The target was a DUF3617 family protein from unclassified Alphaproteobacteria.

Target sequence: MRSFPLAIALAASLSGASFANAAQPAFVGTWGRDAAQCAVPQELQGAPMVFAKDRYDQHEAHCSFSKVSGKAPGWKISASCLVEGDRQAFDFRLSVHGEALTMTDEFGKQILKRCKSSAGN

Starting minibinder sequence: MEEEVEELIRELVEYMKARREELGLNTPEDIDRKFKEIRPHIHIQFPGYFRYIRERLREEVLA

Predicted starting complex, target first:
Amino acid sequence: MRSFPLAIALAASLSGASFANAAQPAFVGTWGRDAAQCAVPQELQGAPMVFAKDRYDQHEAHCSFSKVSGKAPGWKISASCLVEGDRQAFDFRLSVHGEALTMTDEFGKQILKRCKSSAGN
Amino acid sequence: MEEEVEELIRELVEYMKARREELGLNTPEDIDRKFKEIRPHIHIQFPGYFRYIRERLREEVLA
């Protein structure tokens, strides 16, 4: 019974953690057309797309998101991409349904499958 | 995908060679500049192939 007053102090220090930021959008992950593309290293042409919450990378394309709007299953993204040393704007939409990601812009769309990659990489 | 990339390259080479004078394509830097204009139109459909396509265009359009 004598430990009850101390529990308040412990709860206050643990409450400072920002666990709410651990959730990630469903588009985060590695995506490829098929298992063969999923296995291609980022250093090579034909590499899969690697999405984080605020960027994606694919071979020599590196895109930072300046705006992400919407929520599952669909998002609208404004990005600034560095492609072969050139900065270019790239606006597109994402939708995720199960293990499929659809990426669409004004010129076309692509449907990708979630890669079964190693954890942590 | 490689077949689709090669088909795109053939189409771009044909287009750029046919209009080489009109587009002012005399140097590798001219090819690079033109490819920057093309790249947004193929960004979604040919991810991960841009350097390969650009290098092939430099080689074949100027040949």

All structures and changes in binding described here were predicted by computation, and none was measured.

The first step mutated binder Ile44 to Asn, Tyr49 to Phe, Phe50 to Arg and Arg54 to Leu, and computed binding fell sharply from that of the starting design, which remained the parent. The variant could not be placed reliably. Ile44, in a binder loop, had lain against target Phe90, Met103 and neighbouring residues, while Phe50 had touched target Val83. Polar replacements probably suited these hydrophobic contacts poorly, although no mutation was tested alone.

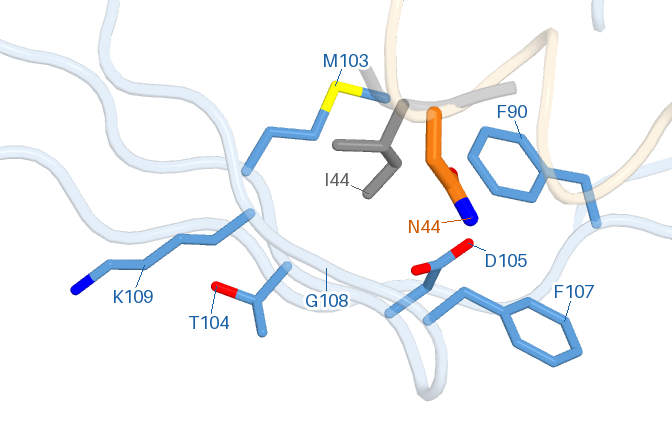
Ile44 to Asn, overlaid on the parent's pose near target Phe90, Met103 and Asp105, with the old side chain gray, the new one orange and target residues blue. Here and below, any dashes link polar atoms that lie close in one sampled model; the text counts only contacts that most of the models share.

Changing binder Arg39 to Lys, His41 to Arg, Ile44 to Arg and Pro47 to Tyr was expected to reduce affinity. No dependable pose emerged. The mutations altered the helix 2 arginine that paired with target Glu84 and Asp86 and, perhaps more seriously, put a charge where Ile44 had met hydrophobic side chains.

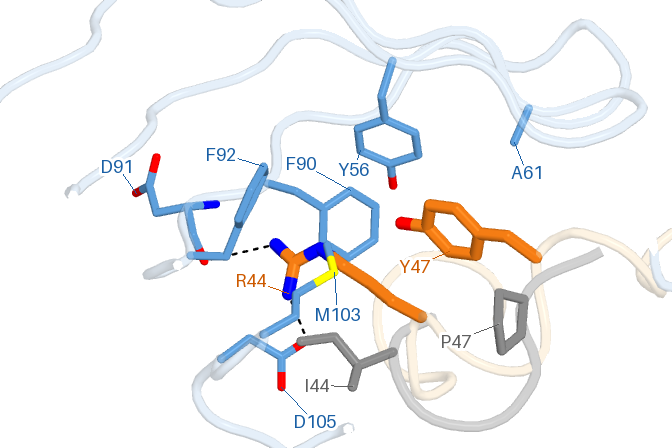
Ile44 to Arg and Pro47 to Tyr, with target Tyr56, Ala61, Phe90 and Met103.

With binder Pro47 to Val alone, computed binding went up, and the variant became the parent. The proline had rested against target Gln58 and Gln110. In a shifted pose, the valine met target Ala61, Val83 and Phe90, a nonpolar surface that plausibly suited its small, branched side chain. Binder His43 moved from target Tyr56 and Phe90 to Met103 and Asp105, and binder Ile44 now sat against target Tyr56, Phe90 and Phe92.

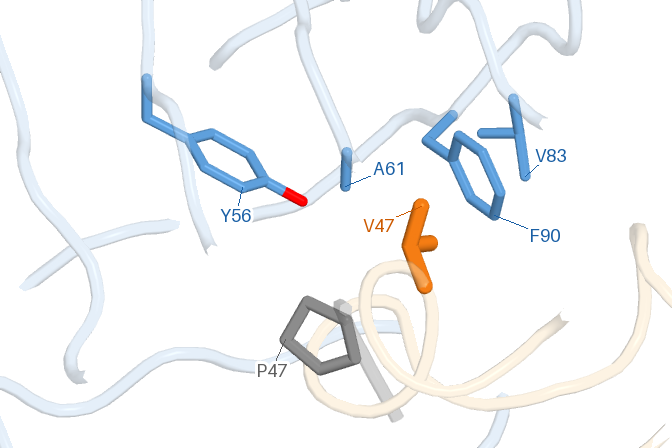
Pro47 to Val, with the old binder overlaid on the new pose beside target Tyr56, Ala61, Val83 and Phe90.

Mutation of binder Tyr49 to Thr was expected to reduce affinity greatly. The loop tyrosine had covered target Gln45 and Gly46, and a short threonine may have been unable to reach them. The variant's placement was too uncertain to confirm this.

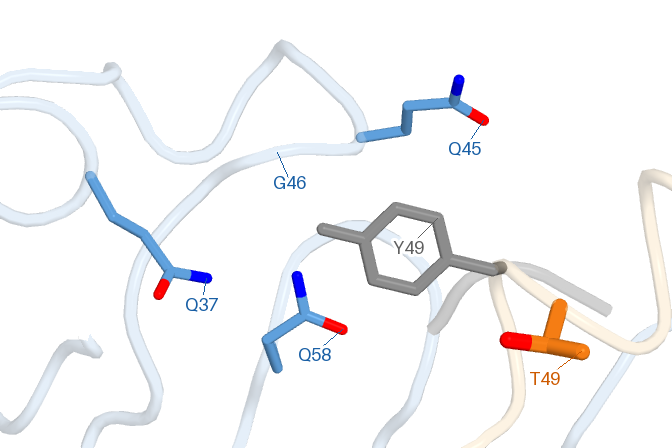
Tyr49 to Thr, overlaid on the parent's pose near target Gln45 and Gly46.

Binder Lys36 to Glu sent computed binding steeply down. The lysine, on helix 2, had formed a salt bridge with target Asp86. No trustworthy pose was obtained, but setting one carboxylate opposite another would probably have turned attraction into repulsion.

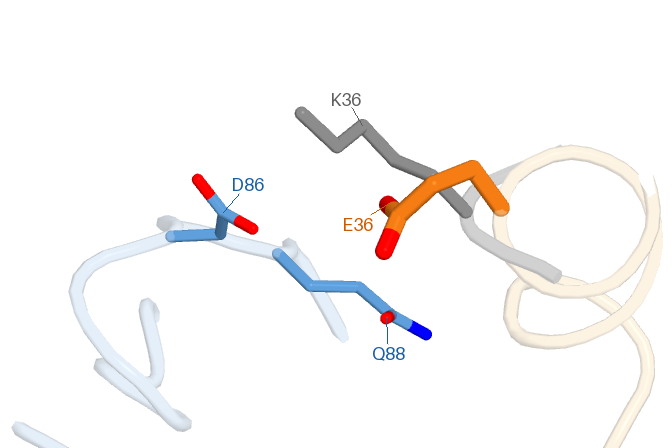
Lys36 to Glu, with target Asp86 and Gln88.

Replacing binder Arg51 with His was expected to reduce affinity. From helix 3, the arginine had lain against target Glu60 and Glu84 and formed a salt bridge with Glu60. Histidine, shorter and mostly uncharged, only grazed the two glutamates, suggesting that this acidic patch called for reach and positive charge.

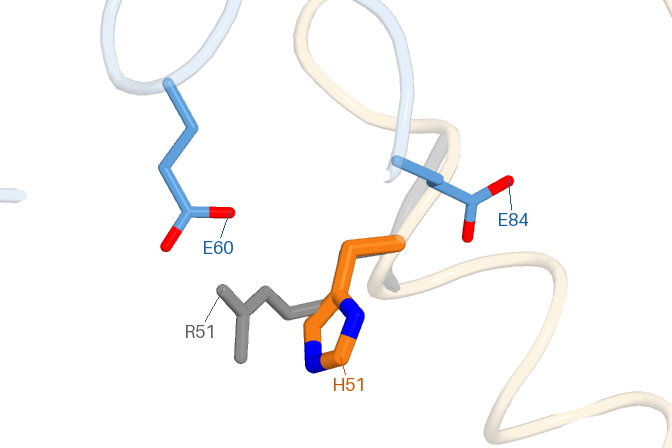
Arg51 to His, with target Glu60 and Glu84.

Computed binding went down when binder Ile44 was mutated to Leu. The isoleucine had fitted against target Tyr56, Phe90 and Phe92, with its backbone hydrogen-bonded to target Asp105, whereas the variant had no well-defined pose. Because leucine has the same size and similar hydrophobicity, the site appeared sensitive to where the side chain branched.

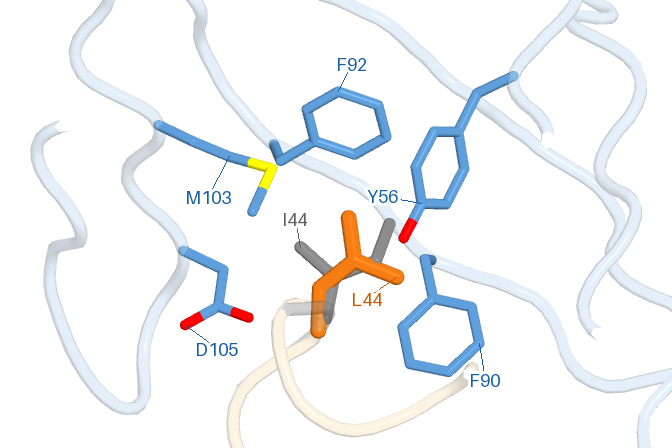
Ile44 to Leu, with target Tyr56, Phe90, Phe92, Met103 and Asp105.

Shortening binder Arg54 to Ala was expected to reduce affinity. The helix 3 arginine had formed a salt bridge with target Glu84, while alanine made no lasting contact. Binder Arg39 also lost its bridge to that glutamate, so weaker charge pairing was a likely cause.

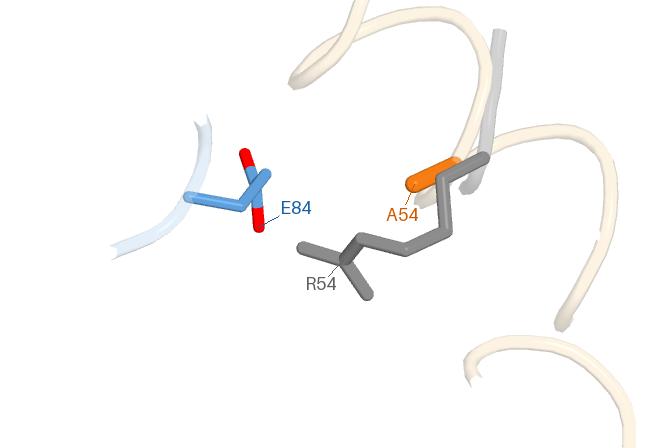
Arg54 to Ala, with target Glu84.

The next step combined binder Met1 to Asn, Ile42 to Met, Ile44 to Arg and Phe50 to Tyr, and computed binding dropped markedly. Met1 had touched target Arg33, Phe50 had touched target Val83, and Ile42 had only skirted the interface. Without a reliable pose the cause stayed open, but a charged arginine at the aromatic site of Ile44 was again a suspect.

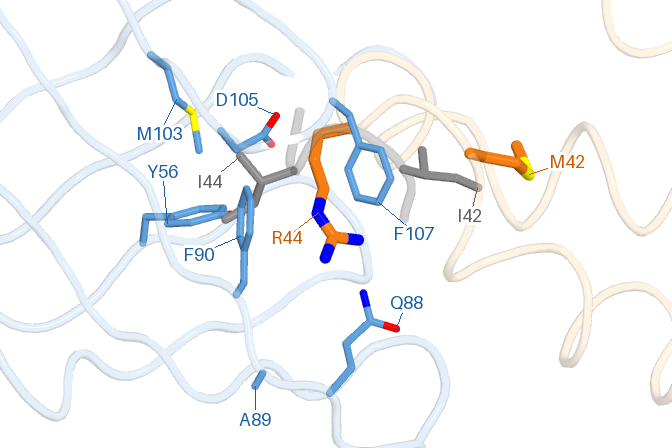
Ile44 to Arg and Ile42 to Met, with target Tyr56, Phe90, Met103 and Phe107.

Together, binder Glu2 to Asp, Lys36 to Met, Tyr49 to His and Phe50 to Tyr were expected to enhance affinity greatly, and all were carried into the new parent. Asp2 formed a salt bridge with target Arg33, where Glu2 had made no stable contact. His49 hydrogen-bonded to target Gln45, which the tyrosine had only lain against. Tyr50 kept the ring contact with target Val83 and added a hydrogen bond to target Gln88, as its hydroxyl allowed. Met36 merely brushed target Asp86, giving up the lysine's salt bridge, and binder Arg39 lost its bridges to target Glu84 and Asp86. The new polar contacts may have outweighed these losses, but no single mutation could be credited.

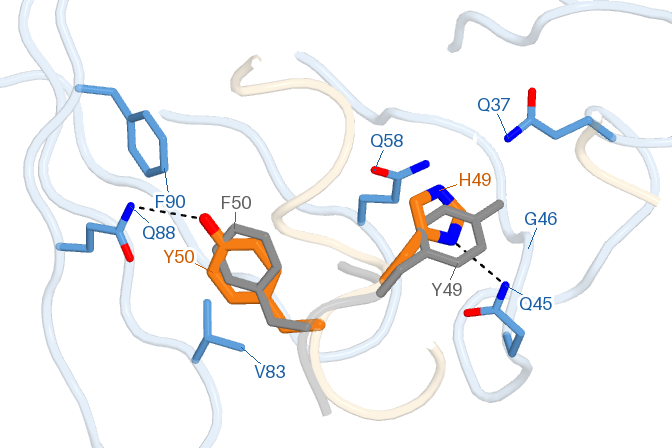
Tyr49 to His and Phe50 to Tyr, with target Gln45, Gly46, Val83 and Gln88.

Computed binding went far down with binder Asp2 to Asn, Val47 to Ala, Arg51 to Ala and Arg54 to Lys, and the variant's position was uncertain. The mutations removed the charges paired with target Arg33 and Glu60 and altered the one paired with Glu84. They also shrank the valine that had contacted target Tyr56, Ala61, Cys81 and Phe90. Any of these could have contributed.

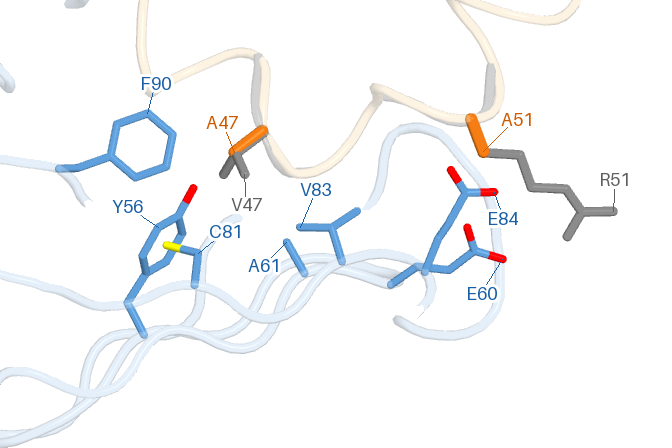
Val47 to Ala and Arg51 to Ala, overlaid on the parent's pose near target Glu60, Ala61, Glu84 and Phe90.

Mutating binder His43 to Ser, Ile44 to Phe, Val47 to His and His49 to Tyr was expected to reduce affinity substantially. All four lay in the loop preceding helix 3, and no convincing pose resulted. Rings at positions 44 and 47 may have crowded the surface around target Phe90, where two compact aliphatic side chains had fitted.

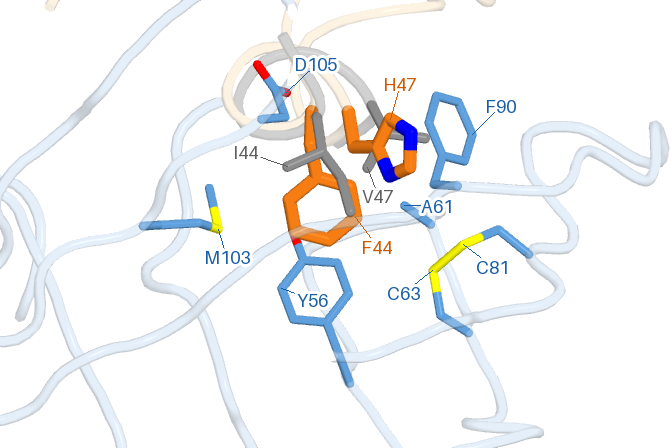
Ile44 to Phe and Val47 to His, with target Tyr56, Ala61, Phe90 and Met103.

Binder His43 to Ser by itself raised computed binding and gave the next parent. The histidine had hydrogen-bonded to the backbone of target Met103 and Gly108 and touched several nearby residues. Serine instead hydrogen-bonded to target Asp105 and retained contact with Phe107. A small hydroxyl partner for the aspartate may have fitted better than the bulky ring, despite touching less of the target. The result also suggested that the preceding step's loss arose from its other mutations.

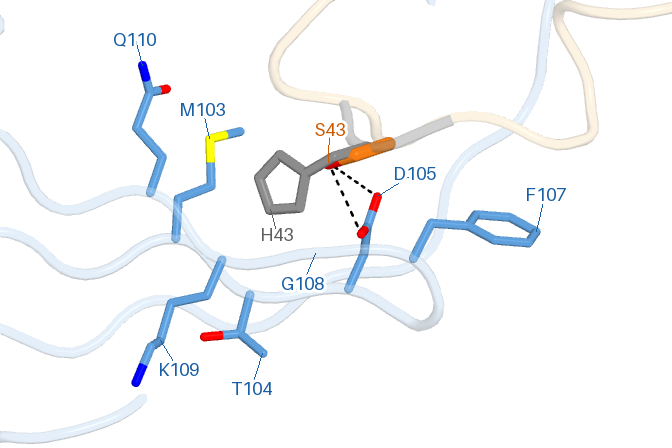
His43 to Ser, with target Met103, Asp105, Phe107 and Gly108.

A large reduction in affinity was expected from binder Asp2 to Asn, Met36 to Ile, Tyr50 to Phe and Arg54 to Gln. The neutral amides lost the salt bridges to target Arg33 and Glu84, and Ile36 scarcely reached target Asp86. Phe50 lay against target Val83 and Phe90 but had no hydroxyl for Gln88. The added nonpolar contact apparently did not compensate for the polar ones removed.

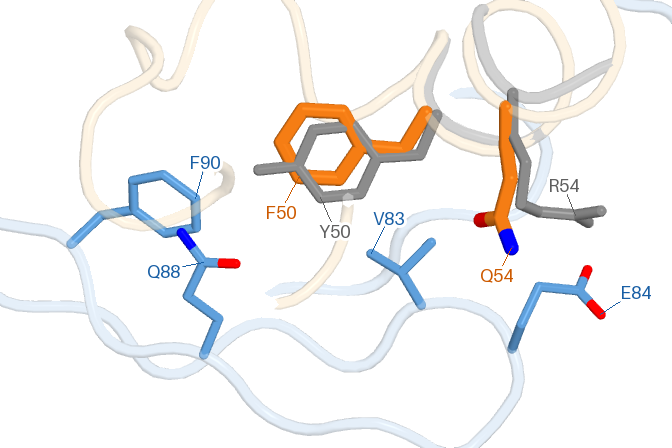
Tyr50 to Phe and Arg54 to Gln, with target Val83, Glu84, Gln88 and Phe90.

For binder Asp2 to Ser, computed binding went down. Serine still touched target Arg33 but could not form a salt bridge, and binder His49 lost its hydrogen bond to target Gln45. New contacts from binder Met1 to target Gln45 and Gly46 did not offset this, which suggested that the negative charge near the N-terminus was useful.

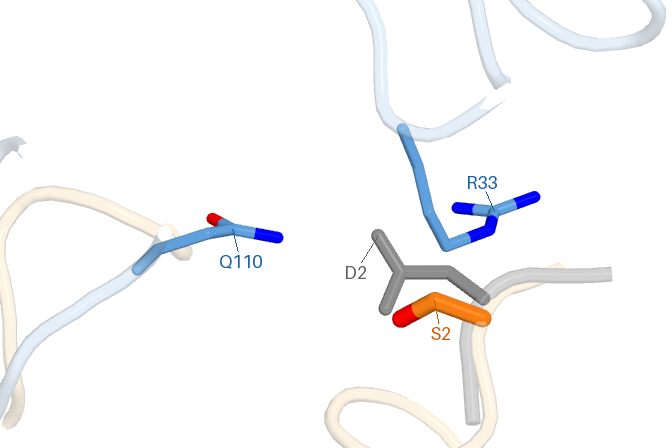
Asp2 to Ser, with target Arg33 and Gln110.

Exchanging binder Arg39 for Met was expected to reduce affinity severely. In this parent the arginine made both side-chain and backbone hydrogen bonds with target Gln88. Methionine, long but lacking a side-chain donor, hardly touched that residue, and binder Ile44 lost contact with target Tyr56. Arg39 thus seemed to matter for hydrogen bonding even without its earlier salt bridges.

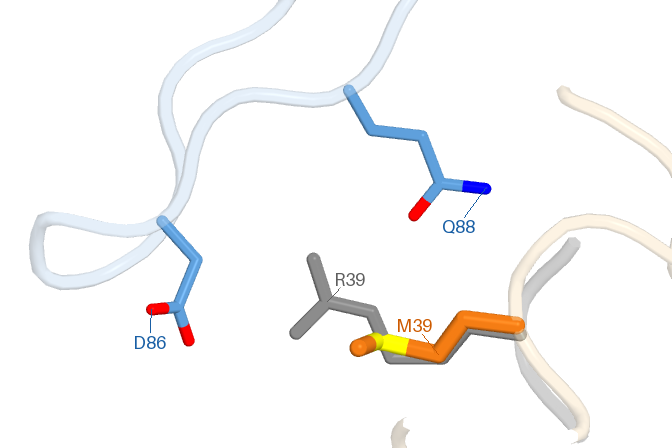
Arg39 to Met, with target Asp86 and Gln88.

When binder Asp2 to Asn, Ser43 to Gly, Val47 to Ala and Tyr52 to His were combined, computed binding fell a long way. Asn2 lost the salt bridge to target Arg33, and Gly43 lost the hydrogen bond to target Asp105. Ala47 still touched target Phe90 but no longer reached Ala61, while His52 preserved the tyrosine's contact with target Gln45. The changes at positions 2, 43 and 47 were therefore the likelier causes.

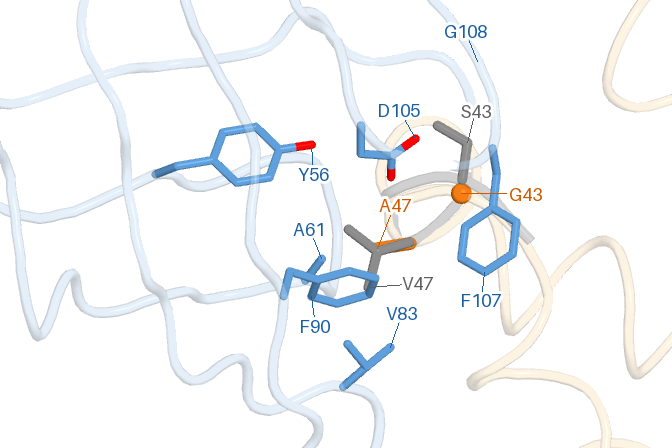
Val47 to Ala and Ser43 to Gly, with target Ala61, Phe90, Asp105 and Phe107.

Binder Met36 to Asn, His41 to Arg, Val47 to Tyr and Glu55 to Arg were expected to reduce affinity heavily, and the complex could not be modelled with confidence. His41 and Glu55 had made little or no contact, and Met36 had rested on target Asp86. Tyrosine may have been too large for the valine's place beside target Ala61 and Phe90, although this was not tested separately.

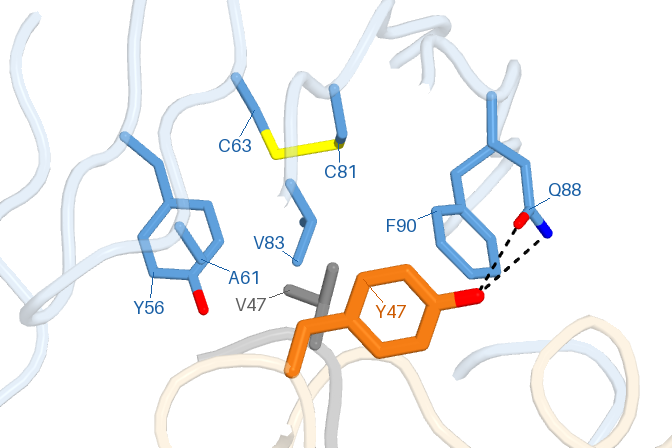
Val47 to Tyr, with target Tyr56, Ala61, Val83 and Phe90.

Computed binding went sharply down with binder Ile42 to Gln, Ile44 to Leu, Gln45 to Arg and Tyr50 to Asn. No credible pose was found. Leu44 had already been unfavorable alone, and Asn50 removed the ring that had spanned target Val83 and Gln88. The effects of changing the peripheral Ile42, or binder Gln45 beside target Gln110, could not be separated from these.

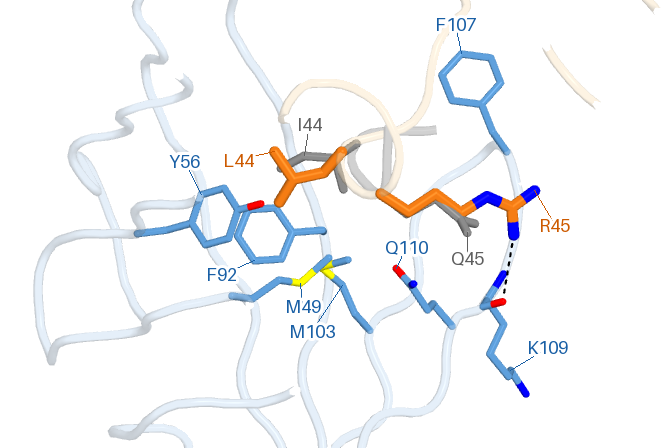
Ile44 to Leu and Gln45 to Arg, with target Tyr56, Phe92, Met103 and Gln110.

The best design overall was the parent obtained with His43 to Ser, which also carried Pro47 to Val, Glu2 to Asp, Lys36 to Met, Tyr49 to His and Phe50 to Tyr. Its interface was predicted with confidence, and its computed binding was far above that of the starting design.

Final sequence: MDEEVEELIRELVEYMKARREELGLNTPEDIDRKFMEIRPHISIQFVGHYRYIRERLREEVLA

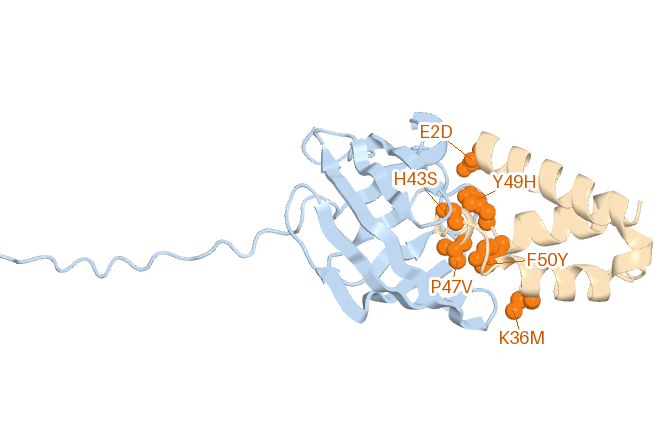
The whole final complex, with the target pale blue, the binder pale orange and side chains that differ from the start as orange spheres.

For this target, the predictions favored two compact, branched hydrophobic side chains in the binder loop: Ile44 against target Tyr56, Phe90, Phe92 and Met103, and Val47 against target Ala61 and Phe90. Every variant that replaced either had lower computed binding, although only leucine at position 44 was tested alone.

Around this core, the predictions favored hydrogen-bond partners, namely binder Ser43 for target Asp105 and binder Arg39 for target Gln88. Binder Tyr50, on target Val83 and Gln88, and binder His49, on target Gln45, fitted this pattern but were gained only as part of a group. At the edges, complementary charges were preferred, with binder Asp2 facing target Arg33, and binder Arg51 and Arg54 facing target Glu60 and Glu84. The modelled results argued against neutralizing those charges, removing the donor at position 39, shortening position 49 to threonine, or placing an acid at position 36 opposite target Asp86.